# Side-chain replacements in a nanobody against a bleomycin resistance protein

Target, bleomycin resistance protein from Stappiaceae: MSDPNSSQLSLIAPVFPVSDVATAVAYYRDKLLFEVRFEWADNEAEPTRYAILGRDKIELHLTGGDTPHPRTAYCFVDGIDGYYELAKKAGANVTEDIGDQPWEMREFETKDPDGNALIFGEHLSRMTD

Starting nanobody, numbered sequentially along the chain: QVQLVESGGGLVQAGGSLRLSCAASGITVSGSIMAWYRQDPGKQRALVARIEPGGSTGYDDSVKGRFTISRDNAKNTVHLQMNSLKPEDTAVYYCNAASFEYYEQYWGQGTQVTVSS

Backbone model:
Amino acid sequence: MSDPNSSQLSLIAPVFPVSDVATAVAYYRDKLLFEVRFEWADNEAEPTRYAILGRDKIELHLTGGDTPHPRTAYCFVDGIDGYYELAKKAGANVTEDIGDQPWEMREFETKDPDGNALIFGEHLSRMTD
Amino acid sequence: QVQLVESGGGLVQAGGSLRLSCAASGITVSGSIMAWYRQDPGKQRALVARIEPGGSTGYDDSVKGRFTISRDNAKNTVHLQMNSLKPEDTAVYYCNAASFEYYEQYWGQGTQVTVSS
């Protein structure tokens, strides 16, 4: 049956400004275990200017330029303890250690070299015993 | 099928102006890095101007202050306003889209711009 309100949003991807895209790509790829899905440069011989990273269902965009205001994004995680251990072992810059919050989320926070933050969270009611 | 169709090229006297247009189909200009490149014979295409989805722009030093890239999301088009044209701006100009939807780049067929004294 058709739904008269059938519009749906499909994806939102934060865009993080970074001073050097190649350095930021390496951080997310190697420390947070994102995959590199797309890279773009002004000219073939020049450094990467824009990148798209992904992991599972999410995307993160990185754009080179001035970085006057670091960005923050929140990412919901299934299996947050496992991801935290992988990220920590890989050397992610954990700025808020994993722990349970008063708002019923288990969270940790990382920052990239330009100060952009990803907060990872899993609702305590979704975690298995 | 992605297509980029350029228009607005031609012959113009030095000091004159041209406005190039690029009509996109099969992708959205708002979801792409859109760019204009130009090519001299025997050389690689070189960036003239780009515009990112968030509106950030960049220009080659040789055209700063003379060229302006813009886009019209409602018409799914990108433009290059070319003012104070010089003979050294003579080239084939190409529209380029780096699509965030497909993780690929697409090119138009090119339009000739010839600047005479």
């Amino acid at each position: 049956m058709s739904d008269p309100n059938s519009s749906q949003l499909s994806l939102i991807a934060p865009v993080f400004p970074v001073s050097d895209v190649a350095t930021a790509v390496a951080y997310y790829r190697d420390k947070l275990l994102f995959e590199v899905r797309f890279e773009w440069a002004d000219n073939e011989a020049e450094p990467t200017r824009y990148a798209i990273l992904g992991r599972d269902k999410i995307e993160l965009h990185l754009t080179g330029g001035d970085t006057p205001h670091p960005r923050t994004a929140y990412c919901f995680v299934d299996g947050i303890d496992g991801y935290y251990e992988l990220a920590k072992k890989a050397g992610a810059n954990v700025t808020e250690d994993i722990g349970d919050q008063p708002w019923e989320m288990r969270e940790f926070e990382t920052k990239d070299p330009d100060g952009n933050a990803l907060i990872f969270g899993e609702h305590l009611s979704r975690m298995t015993d | 099928q992605v297509q980029l169709v350029e228009s607005g090229g031609g012959l113009v006297q030095a000091g004159g102006s041209l406005r190039l247009s690029c009509a996109a189909s099969g992708i959205t200009v708002s979801g792409s890095i859109m760019a204009w490149y130009r090519q001299d014979p025997g050389k690689q295409r070189a960036l003239v101007a780009r515009i990112e989805p968030g509106g950030s722009t960049g220009y080659d030093d040789s055209v700063k202050g003379r060229f302006t890239i813009s886009r019209d999301n409602a018409k799914n088009t990108v433009h290059l306003q070319m003012n104070s044209l010089k003979p050294e701006d003579t080239a084939v100009y190409y529209c380029n889209a780096a699509s965030f939807e497909y993780y690929e780049q697409y090119w138009g067929q090119g339009t000739q711009v010839t600047v005479s004294s």

All structures and outcomes here are predictions, and none rests on a binding measurement.

## CDR3 and CDR2 at the target's strands

The first candidate changes the binder's CDR3: A to I at position 98, F to E at 100 and E to Q at 104. A98 rests on target F38 and W40, F100 on target Y50, I52 and H61, and E104 grazes target F38. The candidate is expected to be a much weaker binder than the start, which remains the current lead. No reliable pose emerges, perhaps because charge enters a largely nonpolar patch or isoleucine crowds the aromatic rings.

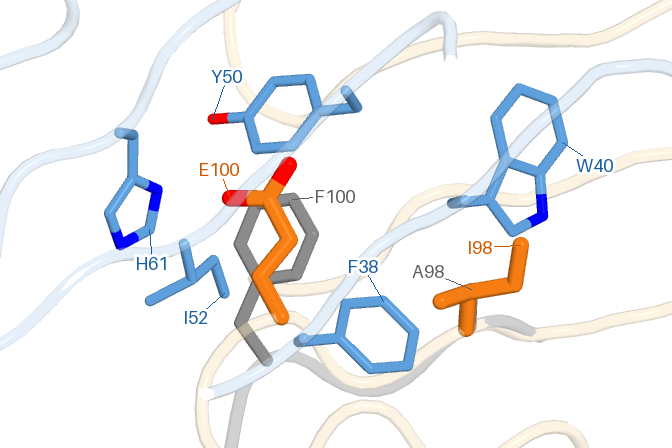
F to E at 100 and A to I at 98, overlaid on the earlier pose near target F38, W40 and Y50, with old side chains gray, new ones orange and target residues blue. The close-ups each come from a single predicted structure, whose polar contacts are dashed; the description keeps to bonds found in a majority of the models.

Next come R to F at position 50 (CDR2) and N to M at 96 (CDR3). Binder R50 contacts target W40 and R49 and forms a salt bridge with target D42, while N96 only brushes W40. The prediction is essentially unchanged, and the current lead stays. Both new side chains lie against W40. That packing may offset the loss of R50's salt bridge, another between binder E52 and target R49, and a backbone hydrogen bond between binder L47 and target N43.

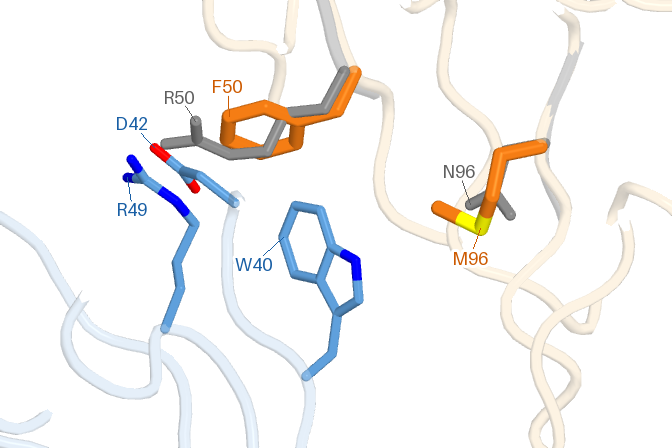
R to F at 50 and N to M at 96, with target W40, D42 and R49.

Another candidate has F to L at position 100 and Y to R at 103. Alongside F100, binder Y103 covers target R37, F38 and I52 and hydrogen-bonds to target E59. The pair comes out far behind in the prediction, without a dependable pose. Removing both rings plausibly strips away too much packing.

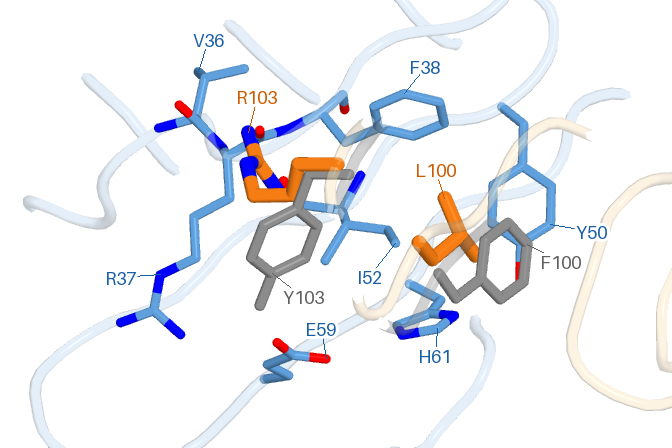
F to L at 100 and Y to R at 103, overlaid on the earlier pose near target F38, I52 and E59.

R to Y at position 50 and Y to I at 103 replace the binder's partners for target D42 and E59. The modelled interaction gets weaker. Of their predecessors' contacts, Y50 keeps only target W40 and I103 only target F38, so lost polar bonds and reduced coverage probably both matter.

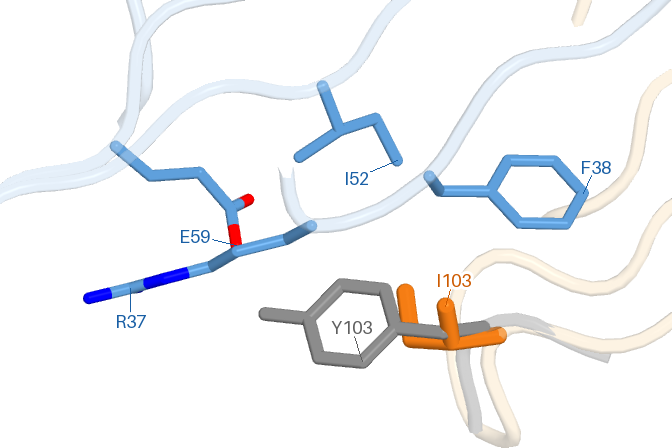
Y to I at 103, with target R37, F38, I52 and E59.

R to F at position 50 returns with Q to D at 105, where the CDR3 glutamine lies on target W40. This combination is expected to hurt. F50 again loses the salt bridge, and the short D105 scarcely reaches target F38 and W40. Given the earlier neutral result with F50, either aspartate is unfavorable or M96 had been compensating.

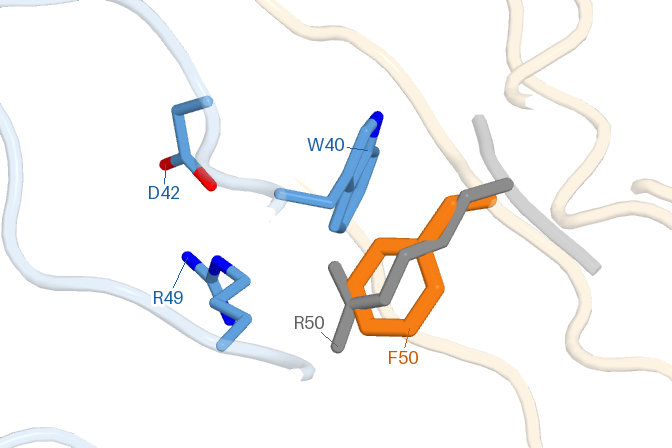
R to F at 50, with target W40, D42 and R49.

The next candidate combines R to T at position 50, E to R at 52 and Y to V at 103, whose original residues pair with target D42, R49 and E59, respectively. By the model, it is far less likely to bind. Its pose is unresolved, but all those pairings are presumably lost, and arginine at 52 could repel target R49.

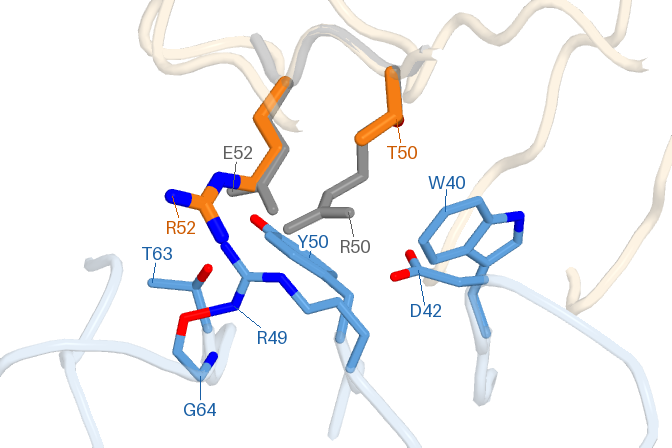
R to T at 50 and E to R at 52, overlaid on the earlier pose near target D42 and R49.

E to A at position 52 and Y to D at 103 replace the salt-bridge partner of target R49 and the ring beside target E59. The modelled interaction gets much weaker, and no trustworthy pose results. Aspartate would offer little packing and place negative charge near E59.

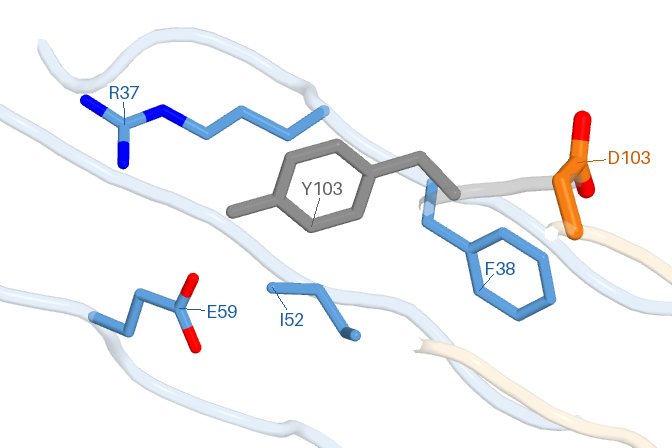
Y to D at 103, with target R37, F38, I52 and E59.

E to D at position 52, A to L at 98 and F to Y at 100 alter residues touching target R49, F38 and W40, and the patch around I52, respectively. The prediction puts this candidate far behind, so the start is still the current lead. No pose is reliable. As with isoleucine, bulk at 98 is a possible but unisolated cause.

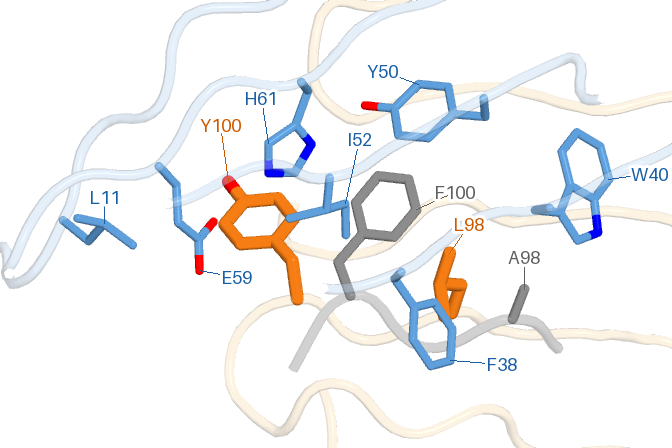
F to Y at 100 and A to L at 98, with target F38, W40, Y50 and H61.

## Around target V15 and F38

G to F at position 54 (CDR2) and Y to L at 102 (CDR3) replace residues with no consistent target contact. The candidate is expected to be a stronger binder and becomes the current lead. F54 now reaches target V15, while L102 stays unengaged. The added hydrophobic contact is the likelier explanation.

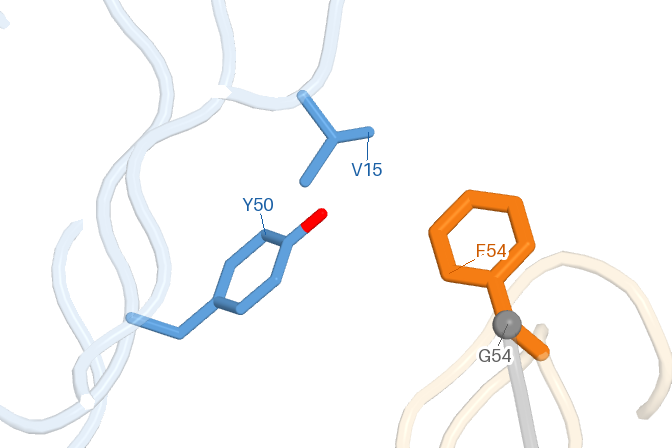
G to F at 54, with target V15 and Y50.

A to G at position 98 accompanies E to K at 104. The alanine sits against target F38 and W40, and the glutamate just touches F38. The modelled interaction gets stronger, and both replacements join the current lead. G98 and K104 make only faint contact, but binder F100 gains packing with F38. Glycine may let the loop settle closer, and lysine may suit this acidic target.

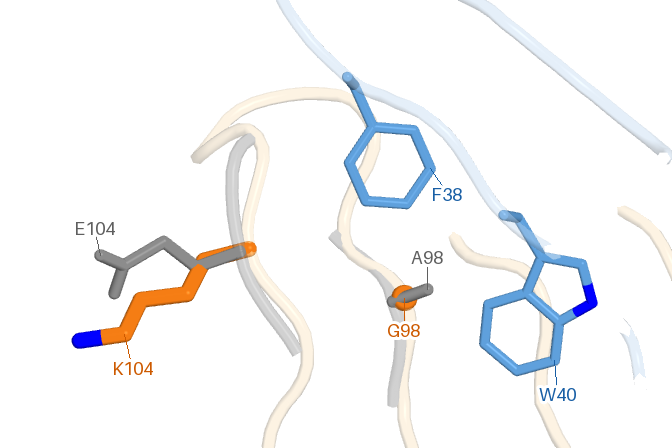
A to G at 98 and E to K at 104, with target F38 and W40.

F to L at position 100 and Y to R at 103 recur on this background, where both rings contact target F38 and I52. The candidate comes out behind in the prediction. L100 keeps the same neighbors, and R103 forms a salt bridge with target E59 but loses target R37. The charge pair apparently cannot make up for the missing rings.

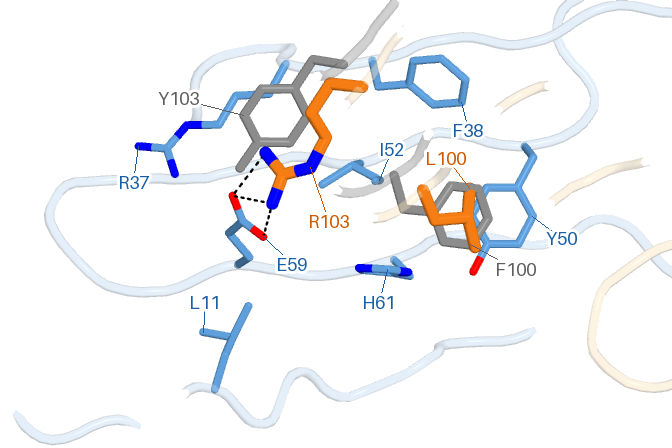
Y to R at 103 and F to L at 100, with target R37, F38, I52 and E59.

## The target's D42 loop and neighboring strands

R to Y at position 50 is paired with S to D at 99 (CDR3). The arginine bridges to target D42, and the serine skims target F38. A weaker binder is expected. Y50 lies on target W40 and R49, D99 remains marginal, and binder L47 loses hold of target D42 and N43. R50 may therefore help anchor this loop.

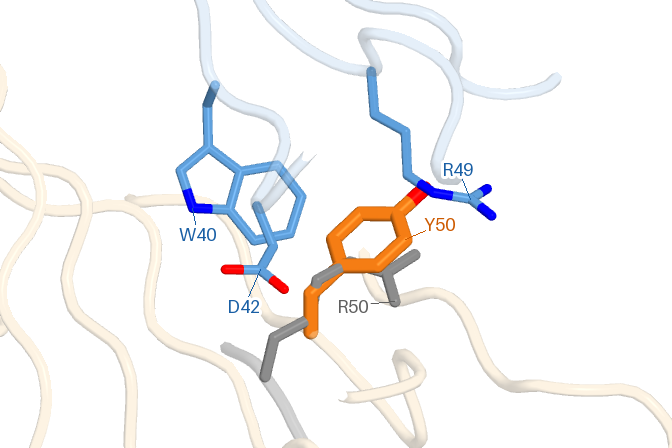
R to Y at 50, with target W40, D42 and R49.

R to Q at position 50 and F to G at 54 replace the binder's contacts with target D42 and V15. This candidate is less likely to bind, by the model. Q50 packs only against target W40, G54 no longer reaches V15, and the binder's framework residues Y37 and L47 lose their hydrogen bonds to the loop. Either replacement could be responsible.

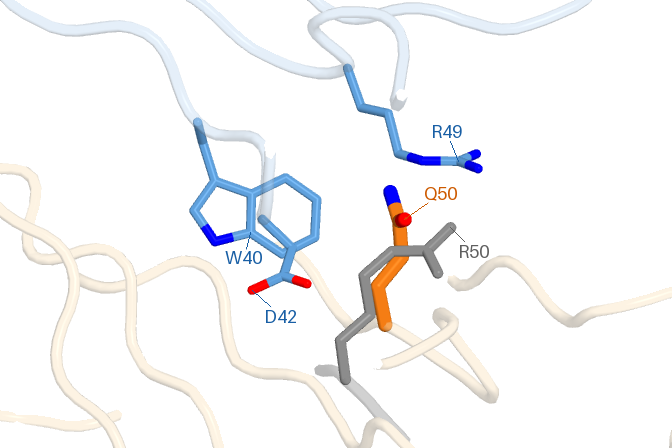
R to Q at 50, with target W40, D42 and R49.

I to R at position 33 (CDR1) comes with S to M at 99. I33 rests on target W40 and Y50, whereas S99 hardly meets the target. The pair is expected to hurt greatly, and yields no credible pose. A long, charged side chain probably fits poorly against those rings.

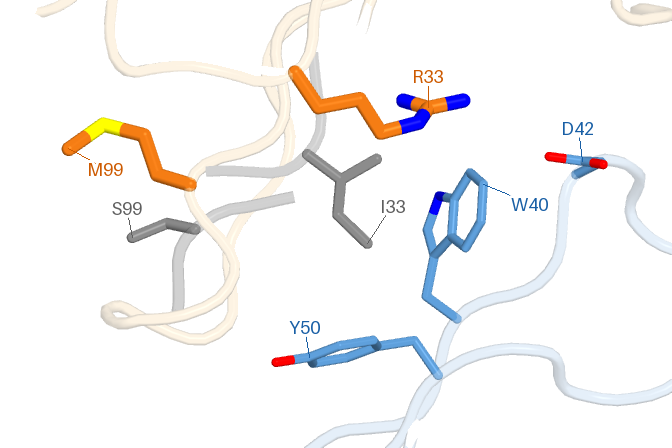
I to R at 33 and S to M at 99, with target W40, D42 and Y50.

## Contacts of the CDR2 and CDR3 loops

One candidate carries F to M at position 54, F to E at 100 and Y to F at 103. The original rings touch target V15, the F38–H61 patch and E59, respectively. It falls far behind in the prediction. M54 loses V15, E100 loses F38 and H61, and F103 keeps its packing but lacks the hydroxyl that bonds to E59. These losses probably add up.

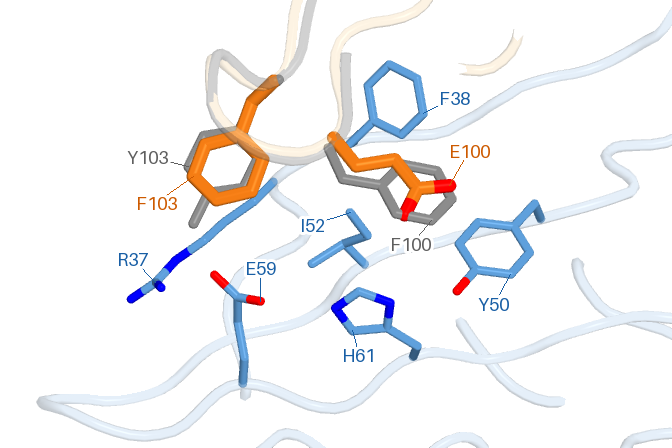
Y to F at 103 and F to E at 100, with target F38, I52, E59 and H61.

E to S at position 52 and K to R at 104 change the partner of target R49 and a residue grazing target F38. Predicted binding is about level, and the current lead is retained. S52 makes no steady contact, R104 stays peripheral, and binder F54 gains target Y50. The salt bridge to R49 appears dispensable here.

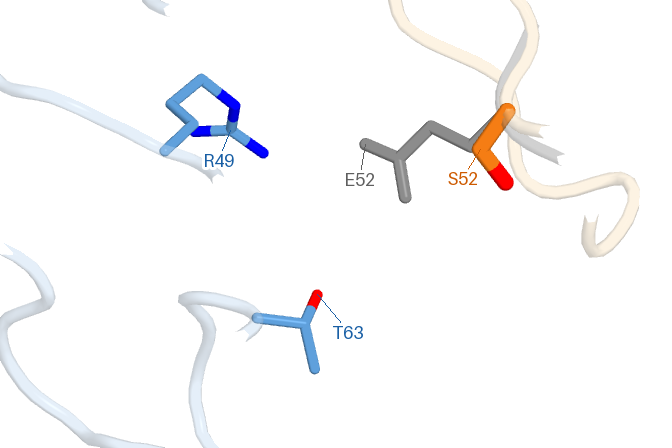
E to S at 52, with target R49 and T63.

S to P at position 99 and F to M at 100 replace a light contact with target F38 and the ring spanning target F38, Y50, I52 and H61. The modelled interaction becomes much weaker. P99 is out of contact and M100 retains only H61. Proline may distort the loop, and methionine lacks the ring's flat face.

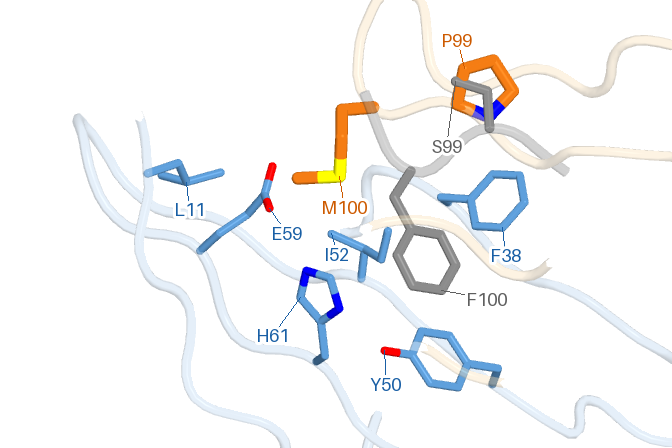
F to M at 100 and S to P at 99, with target F38, Y50, I52 and H61.

S to I at position 56 and G to Y at 58, both in CDR2, are combined with Q to R at 105. S56 and G58 have no stable contact, while Q105 lies on target W40. The candidate comes out ahead in the prediction and becomes the current lead. I56 and Y58 lightly touch target R49 and D42, respectively. R105 packs against target F38 and W40 and hydrogen-bonds to the backbone of target A41, making it the likeliest contributor, though it is never tested alone.

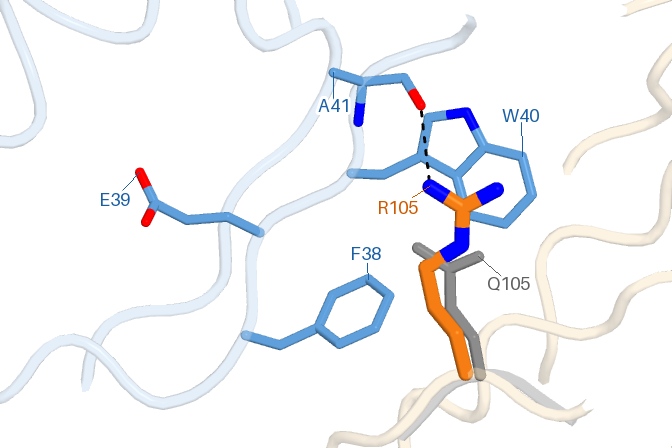
Q to R at 105, with target F38, E39, W40 and A41.

## What the target favors

The best design overall carries F54, I56, Y58, G98, L102, K104 and R105. It has a confidently modelled interface and is expected to be a much stronger binder than the start.

Final sequence: QVQLVESGGGLVQAGGSLRLSCAASGITVSGSIMAWYRQDPGKQRALVARIEPFGITYYDDSVKGRFTISRDNAKNTVHLQMNSLKPEDTAVYYCNAGSFELYKRYWGQGTQVTVSS

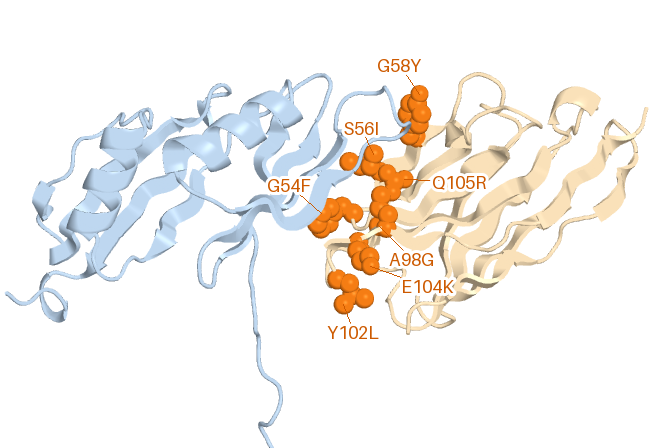
The final complex, with the target pale blue, the binder pale orange and side chains that differ from the start as orange spheres.

The predictions favor a binder that covers the target's exposed strands with aromatic and hydrophobic side chains: F100 over target F38, Y50, I52 and H61, Y103 with its hydroxyl at target E59, I33 against target W40 and Y50, and F54 on target V15. At the target's A41–E44 loop, they favor binder R50 paired with D42, supported by hydrogen bonds from framework residues Y37, Q44 and L47 and from R105. A small residue suits binder position 98, while 52 and 104 seem more tolerant.

Because the replacements come in groups, individual warnings remain inferences. The predictions disfavor bulk at 98, charge at 33 or 100, proline at 99, aspartate at 103 or 105, loss of the ring at 100 or 103, and removal of R50 without compensating packing.